Interviewer: The target is a GNAT family N-acetyltransferase, and the starting design is a 94-residue minibinder.

Target sequence: MMEILQGNNKFYVGNEASPDAEITFQPSGDAIVIDHTYTDPKLRGQGIAKQLVERAVDYAREHNLKIVPLCPYARVVMERDPEMQSLIK

Starting design: DEFLRRLERLRKFHEELMEMSREIYERYRGRSLLLIEGLARLIDSFFPGMAELYRRAFKELLARGKSSEEIYNKFAYFFRGAYNSFADDLLANR

Folding the sequences together gives this model.
């Protein structure tokens, strides 16, 4: 299982400066704006992209924040799950 | 075999989006508001319901003094990253 680590406005796998996978976001009032997801081709097929979205959603819940899913992948994941969808601003 | 068809459709979807975006950029480079509207409409045709989110995001970049090239590079960054994530998800669920 790949370990997801917390960095500055991101969650990532591997090295924070040059991650093998990441989801990044920016604070915006009562929300975070998820603006990028990335999964290195060498990690494809492990479901890490969905796990990163789930981690960002957990973070938003922990801090009573909404989410603006600017990243299309994050939006698709969140819209398919009613519990995540409720956080979409 | 059905999985291979889905993977090929995802690849073609991404390639078409990127090709059309390059055409929009070449048409409107240096004219940032026209570029933003063209990219937003393109996004909505591929991801219905997202046009307004991208209009706001790119207009904020413009308000901060970003060039049409910088706005387009941000578009490309967003959608290449998303493609890689969609591919991971598809392969994980085959």
């Amino acid at each position: 299982m790949m370990e997801i680590l917390q960095g500055n406005n991101k969650f990532y796998v591997g090295n924070e400066a040059s991650p093998d996978a990441e989801i990044t976001f920016q604070p915006s009032g009562d929300a975070i704006v998820i603006d990028h997801t990335y999964t290195d081709p060498k990690l494809r097929g492990q479901g890490i992209a969905k796990q990163l979205v789930e981690r960002a959603v957990d973070y938003a819940r922990e801090h009573n924040l909404k989410i603006v899913p600017l990243c299309p992948y994050a939006r698709v994941v969140m819209e398919r799950d009613p519990e995540m969808q409720s956080l979409i601003k | 075999d059905e999985f291979l068809r889905r993977l090929e459709r995802l690849r073609k979807f991404h390639e078409e989006l990127m090709e059309m975006s390059r055409e929009i950029y070449e048409r409107y480079r240096g004219r940032s508001l026209l570029l933003i509207e063209g990219l937003a409409r393109l996004i909505d045709s591929f991801f219905p319901g997202m046009a307004e989110l991208y209009r706001r995001a790119f207009k904020e970049l413009l308000a901060r003094g970003k060039s049409s090239e910088e706005i387009y590079n941000k578009f490309a960054y967003f959608f290449r990253g998303a493609y890689n994530s969609f591919a991971d998800d598809l392969l994980a669920n085959r």

How does the binder sit?

Designer: Its fourth helix makes most of the contacts, reaching the target's strand around His36, the loop from Arg44 to Gly47, and the helix bearing Pro72 and Tyr73. Its third helix and the preceding loop lie against target Leu70, Pro72 and Arg75. All structures and binding effects here are computed, with no experimental test.

Interviewer: With that design as the baseline, what does binder Tyr54 to Met do?

Designer: The tyrosine, in helix 3, rests on target Leu70 and hydrogen-bonds to its backbone. With methionine, predicted affinity decreases. The new side chain reaches target Leu70 and Pro72, but a flexible chain may cover this surface less well than a flat ring.

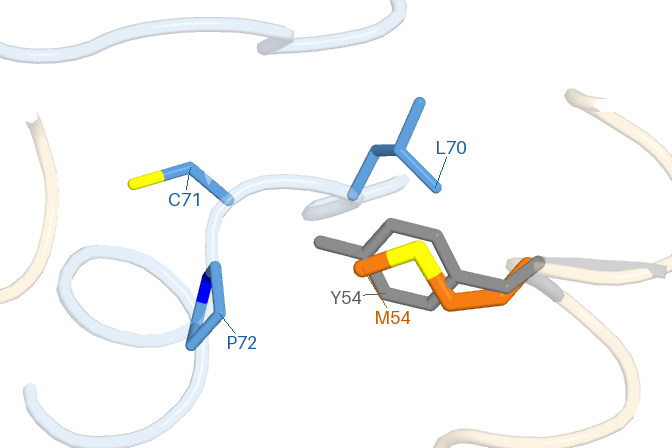
Binder Tyr54 to Met near target Leu70, Cys71 and Pro72, with the old side chain gray, the new one orange and target residues blue. Each close-up shows one of several predicted models, with close polar atoms joined by dashes; the text counts only contacts that most of the models share.

Interviewer: What about binder Gly49 to Met?

Designer: This loop glycine just grazes target Arg75. Predicted binding is greatly reduced, and the variant has no reliable placement on the target. Glycine allows backbone angles that other residues resist, and the turn into helix 3 may need them.

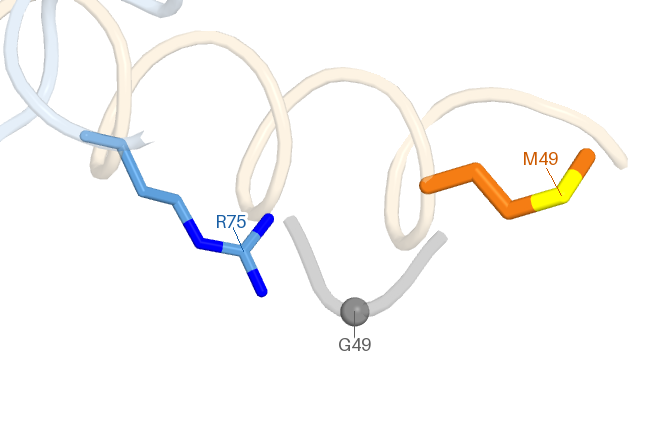
Binder Gly49 to Met, overlaid on the baseline pose, near target Arg75.

Interviewer: And binder Tyr54 to Leu?

Designer: This again replaces the ring lying on target Leu70 and the hydroxyl bonded to its backbone. The modelled interface deteriorates. The new leucine hardly reaches that residue, suggesting that hydrophobic character is not enough without the ring's reach and shape.

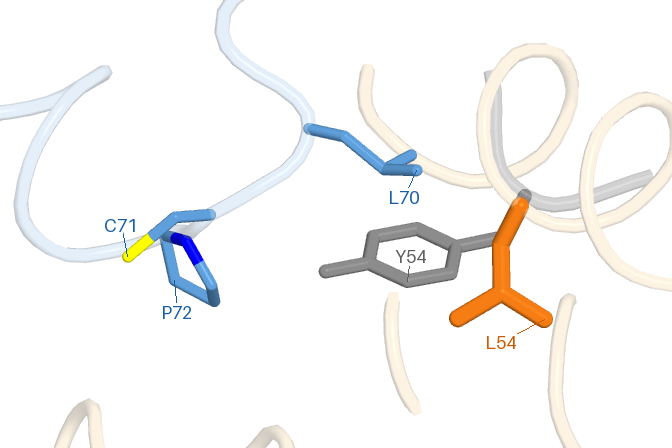
Binder Tyr54 to Leu beside target Leu70, Cys71 and Pro72.

Interviewer: How does binder Pro48 to Val fare?

Designer: The proline sits in the loop before helix 3, in marginal contact with target Arg75. Predicted affinity decreases sharply, and the binding pose becomes uncertain. Proline restricts the backbone, so its likely role is to hold the loop in shape.

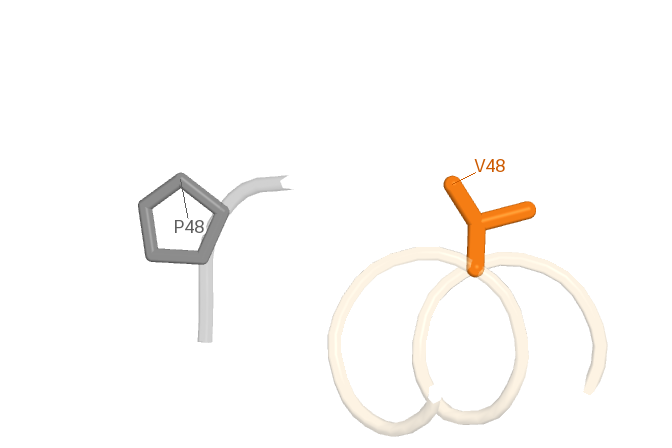
Binder Pro48 to Val, overlaid on the baseline pose.

Interviewer: What happens with binder Asp89 to Asn?

Designer: The aspartate, in helix 4, touches target Tyr73 and hydrogen-bonds to it. Predicted binding is reduced. Asparagine keeps the contact but loses the bond, while binder Leu53 gains contact with target Leu70. A charged carboxylate is probably the better acceptor for the tyrosine hydroxyl.

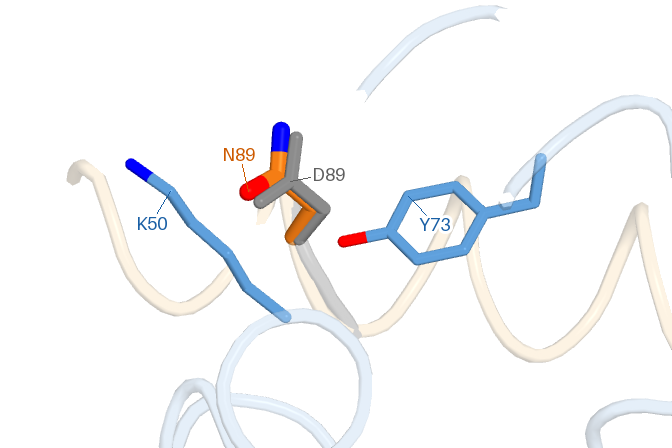
Binder Asp89 to Asn with target Lys50 and Tyr73.

Interviewer: And binder Asp88 to Leu?

Designer: This helix 4 aspartate nestles among target Thr39, Arg44, Gly47 and Ala49, hydrogen-bonding to the backbone from Gly45 through Ala49. The modelled interface deteriorates severely, leaving no trustworthy pose. Backbone NH groups where a loop enters a helix often cradle an anion, and leucine presumably leaves them unsatisfied.

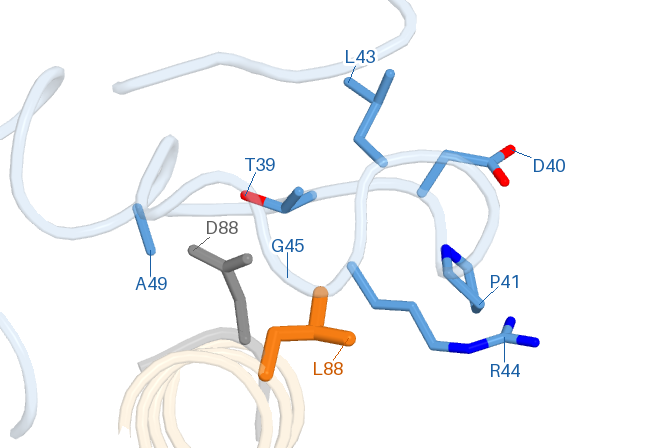
Binder Asp88 to Leu among target residues including Thr39, Arg44, Gly45 and Ala49.

Interviewer: What about binder Asp88 to Asn?

Designer: That swaps the carboxylate held by the target's Gly45 to Ala49 backbone for an amide of similar size. Predicted affinity decreases steeply, and again the binder cannot be placed with confidence. With shape nearly preserved, the pocket seems to need the charge and the paired acceptor oxygens.

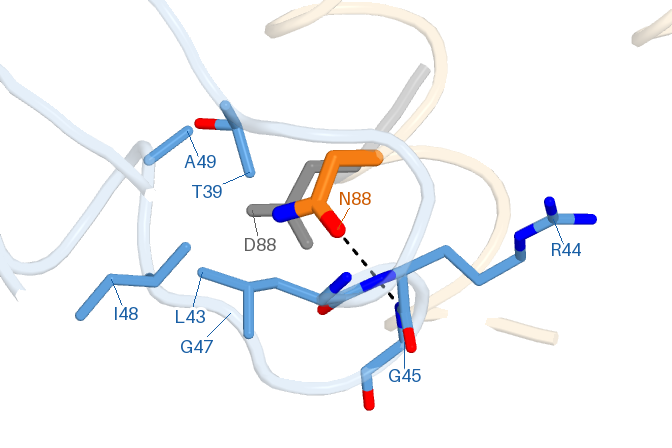
Binder Asp88 to Asn near target Thr39, Arg44, Gly45, Gly47, Ile48 and Ala49.

Interviewer: What does binder Leu91 to Glu do?

Designer: The leucine, near the end of helix 4, leans on target Arg44. Predicted affinity increases, and this variant becomes the baseline. Glutamate keeps that contact and adds target Gly45. An acid plausibly suits the positive arginine, although no salt bridge appears in this model.

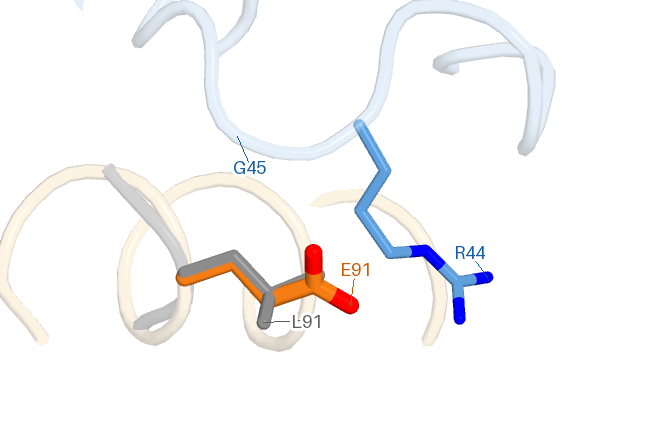
Binder Leu91 to Glu beside target Arg44 and Gly45.

Interviewer: From there, how about binder Asp88 to Gln?

Designer: The aspartate still bonds to the target backbone from Gly45 through Ala49. Predicted binding is greatly reduced. Glutamine touches only target Thr39, and binder Asn84 and Ala87 lose their contacts with target Arg44. A longer, neutral side chain apparently cannot settle into the pocket.

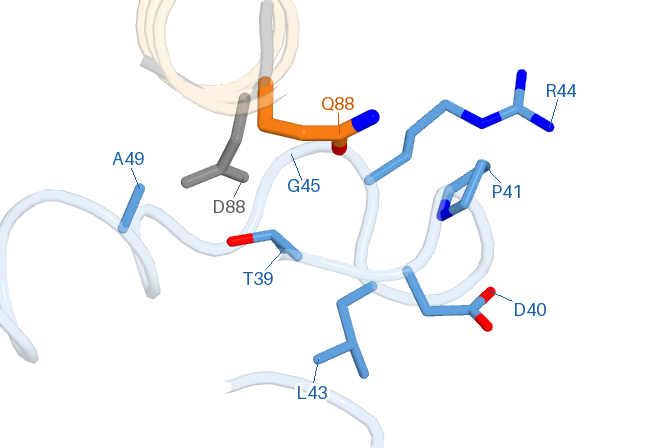
Binder Asp88 to Gln among target residues including Thr39, Arg44 and Ala49.

Interviewer: And binder Tyr77 to Gln?

Designer: This helix 4 tyrosine lies against target His36. The modelled interface deteriorates. Glutamine only brushes the histidine, and a new contact between binder Tyr54 and target Pro72 does not compensate. The loss of ring-against-ring packing is a likely cause.

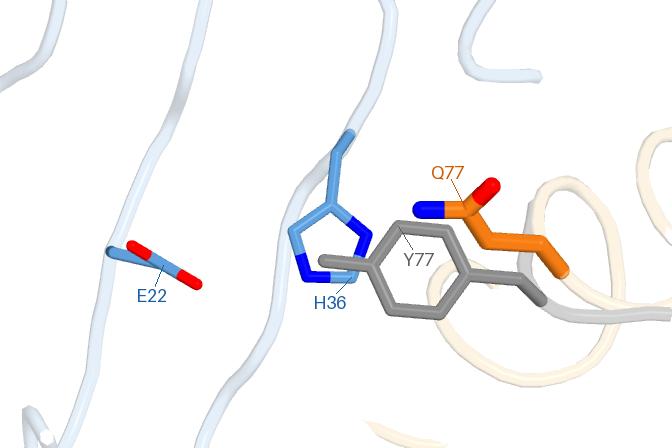
Binder Tyr77 to Gln with target Glu22 and His36.

Interviewer: What about binder Tyr77 to Ser?

Designer: Here the ring on target His36 gives way to a short side chain with a hydroxyl. Predicted affinity decreases. Serine scarcely reaches the histidine, while binder Tyr54 again meets target Pro72. Both substitutions suggest that this position needs a broad packing surface.

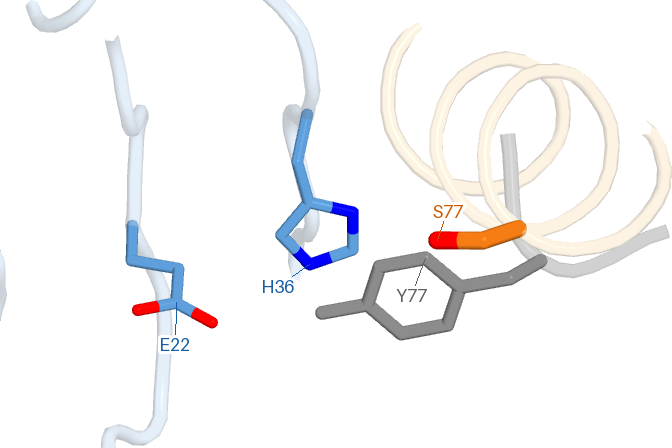
Binder Tyr77 to Ser with target Glu22 and His36.

Interviewer: How does binder Leu53 to Asp fare?

Designer: In the baseline, this helix 3 leucine contacts target Leu70. Predicted binding is improved, so the substitution joins Glu91 in the baseline. Aspartate touches target Val68 and forms a salt bridge with target Arg75, though binder Ala57 leaves target Leu70. The charge pairing may outweigh the lost hydrophobic contact.

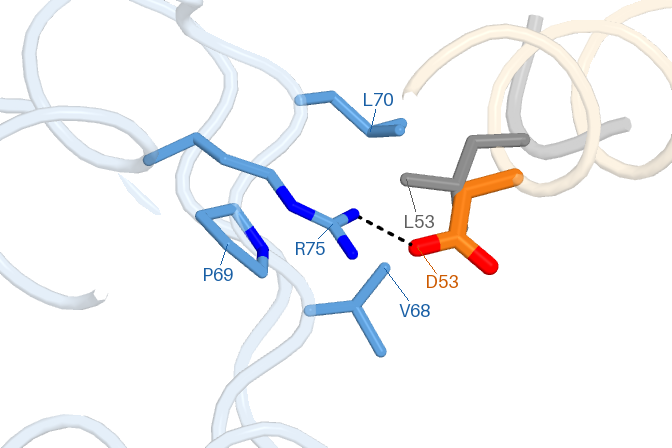
Binder Leu53 to Asp near target Val68, Pro69, Leu70 and Arg75.

Interviewer: What happens with binder Met50 to Gln?

Designer: The methionine, early in helix 3, lies across target Pro72 and Arg75. Predicted binding is essentially unchanged, and the baseline keeps methionine. Glutamine retains only the arginine contact, and hydrogen bonds from binder Ser85 to target Thr39 and binder Asp89 to target Tyr73 disappear. The contacts don't explain why those losses cost so little.

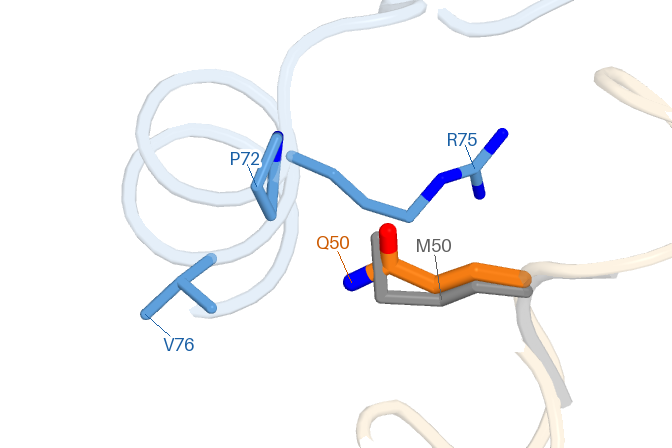
Binder Met50 to Gln beside target Pro72, Arg75 and Val76.

Interviewer: And binder Ala92 to Ser?

Designer: The alanine, late in helix 4, sits against target Gly45. The modelled interface deteriorates greatly. Serine keeps that contact, but binder Tyr77 and Ser85 lose hydrogen bonds to target Thr24 and Thr39, respectively, and binder Asn84 parts from target Pro41. Serine may weaken the helix or fit poorly against the loop, though the local contact doesn't account for so large an effect.

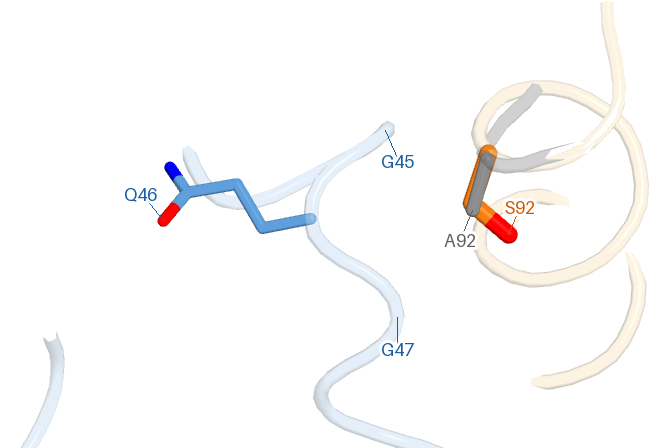
Binder Ala92 to Ser next to target Gly45, Gln46 and Gly47.

Interviewer: What does binder Gly81 to Thr do?

Designer: This helix 4 glycine skims the target strand at His36, Thr37 and Tyr38. Predicted affinity decreases. Yet threonine hydrogen-bonds to target His36 and the Thr37 backbone, and binder Glu91 gains a salt bridge to target Arg44. Binder Tyr77 rearranges its contacts, losing target Thr24 and Asp35. Added bulk may crowd the helix against the strand, at a cost the new bonds don't repay.

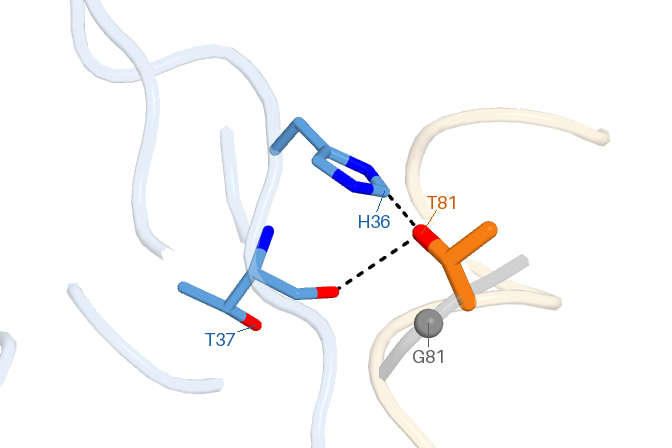
Binder Gly81 to Thr beside target His36 and Thr37.

Interviewer: How about binder Phe78 to Ile?

Designer: The phenylalanine, in helix 4, touches target Asp35 and Leu70. The modelled interface improves, making this variant the baseline. Isoleucine contacts only target Leu70, which binder Met50 and Ala57 now also reach. Binder Lys74 meets target Asp35, while binder Tyr77 gives up some contacts. The smaller hydrophobic side chain may let both helices close around the target's leucine.

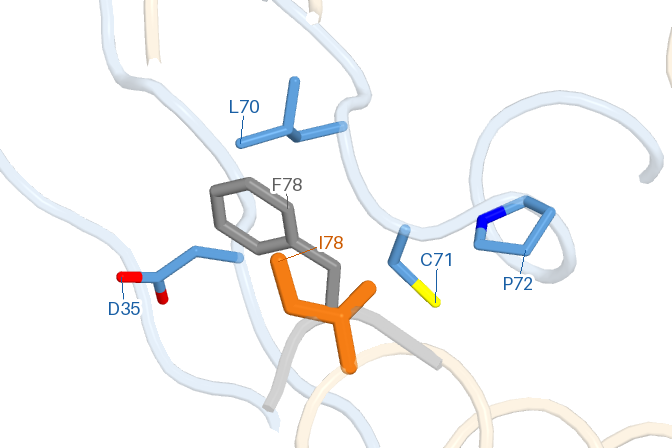
Binder Phe78 to Ile near target Asp35, Leu70, Cys71 and Pro72.

Interviewer: And binder Tyr54 to Phe?

Designer: The tyrosine still rests on target Leu70 and bonds to its backbone. Predicted binding is about the same, so tyrosine stays. Phenylalanine keeps the packing without that bond, and the backbone of binder Tyr77 gains a hydrogen bond to target His36. Taken with the methionine and leucine variants, this suggests the ring matters more than its hydroxyl.

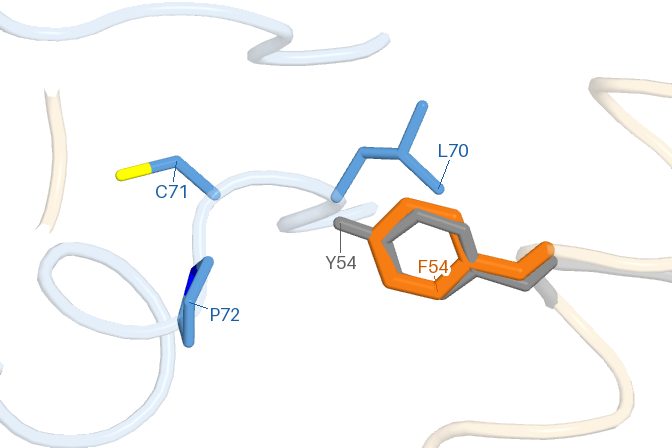
Binder Tyr54 to Phe beside target Leu70, Cys71 and Pro72.

Interviewer: Which design is best overall?

Designer: The one combining Leu53 to Asp, Phe78 to Ile and Leu91 to Glu. Its predicted binding is greatly improved over the start, and its interface is modelled with confidence.

Final design: DEFLRRLERLRKFHEELMEMSREIYERYRGRSLLLIEGLARLIDSFFPGMAEDYRRAFKELLARGKSSEEIYNKFAYIFRGAYNSFADDLEANR

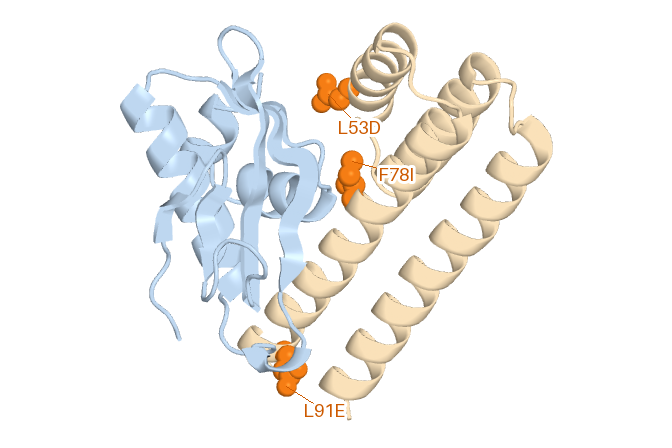
The whole final complex, with the target pale blue, the binder pale orange and the substituted Asp53, Ile78 and Glu91 as orange spheres.

Interviewer: What does this target want from a binder?

Designer: Above all, the predictions favor aspartate at binder position 88, seated against the target backbone from Gly45 to Ala49. Even the closely related amides are poor replacements. They also favor acids at binder position 89, by target Tyr73 and Arg80, at 91, by target Arg44, and at 53, near target Arg75, although that last salt bridge is absent from the final model.

For packing, they favor an aromatic ring at binder position 54 and isoleucine over phenylalanine at 78, both on target Leu70, plus tyrosine at binder position 77 against target His36. Binder Phe47, Phe79 and Phe86 cover target Pro72, though no variant tests them, and binder position 50 tolerates glutamine.

The models also prefer keeping the binder's Pro48 and Gly49 in the loop, and its small Gly81 and Ala92 where helix 4 approaches the target. The things to avoid are neutralizing the helix 4 aspartates, stripping the rings from binder positions 54 and 77, and assuming that a residue with little contact is free to change.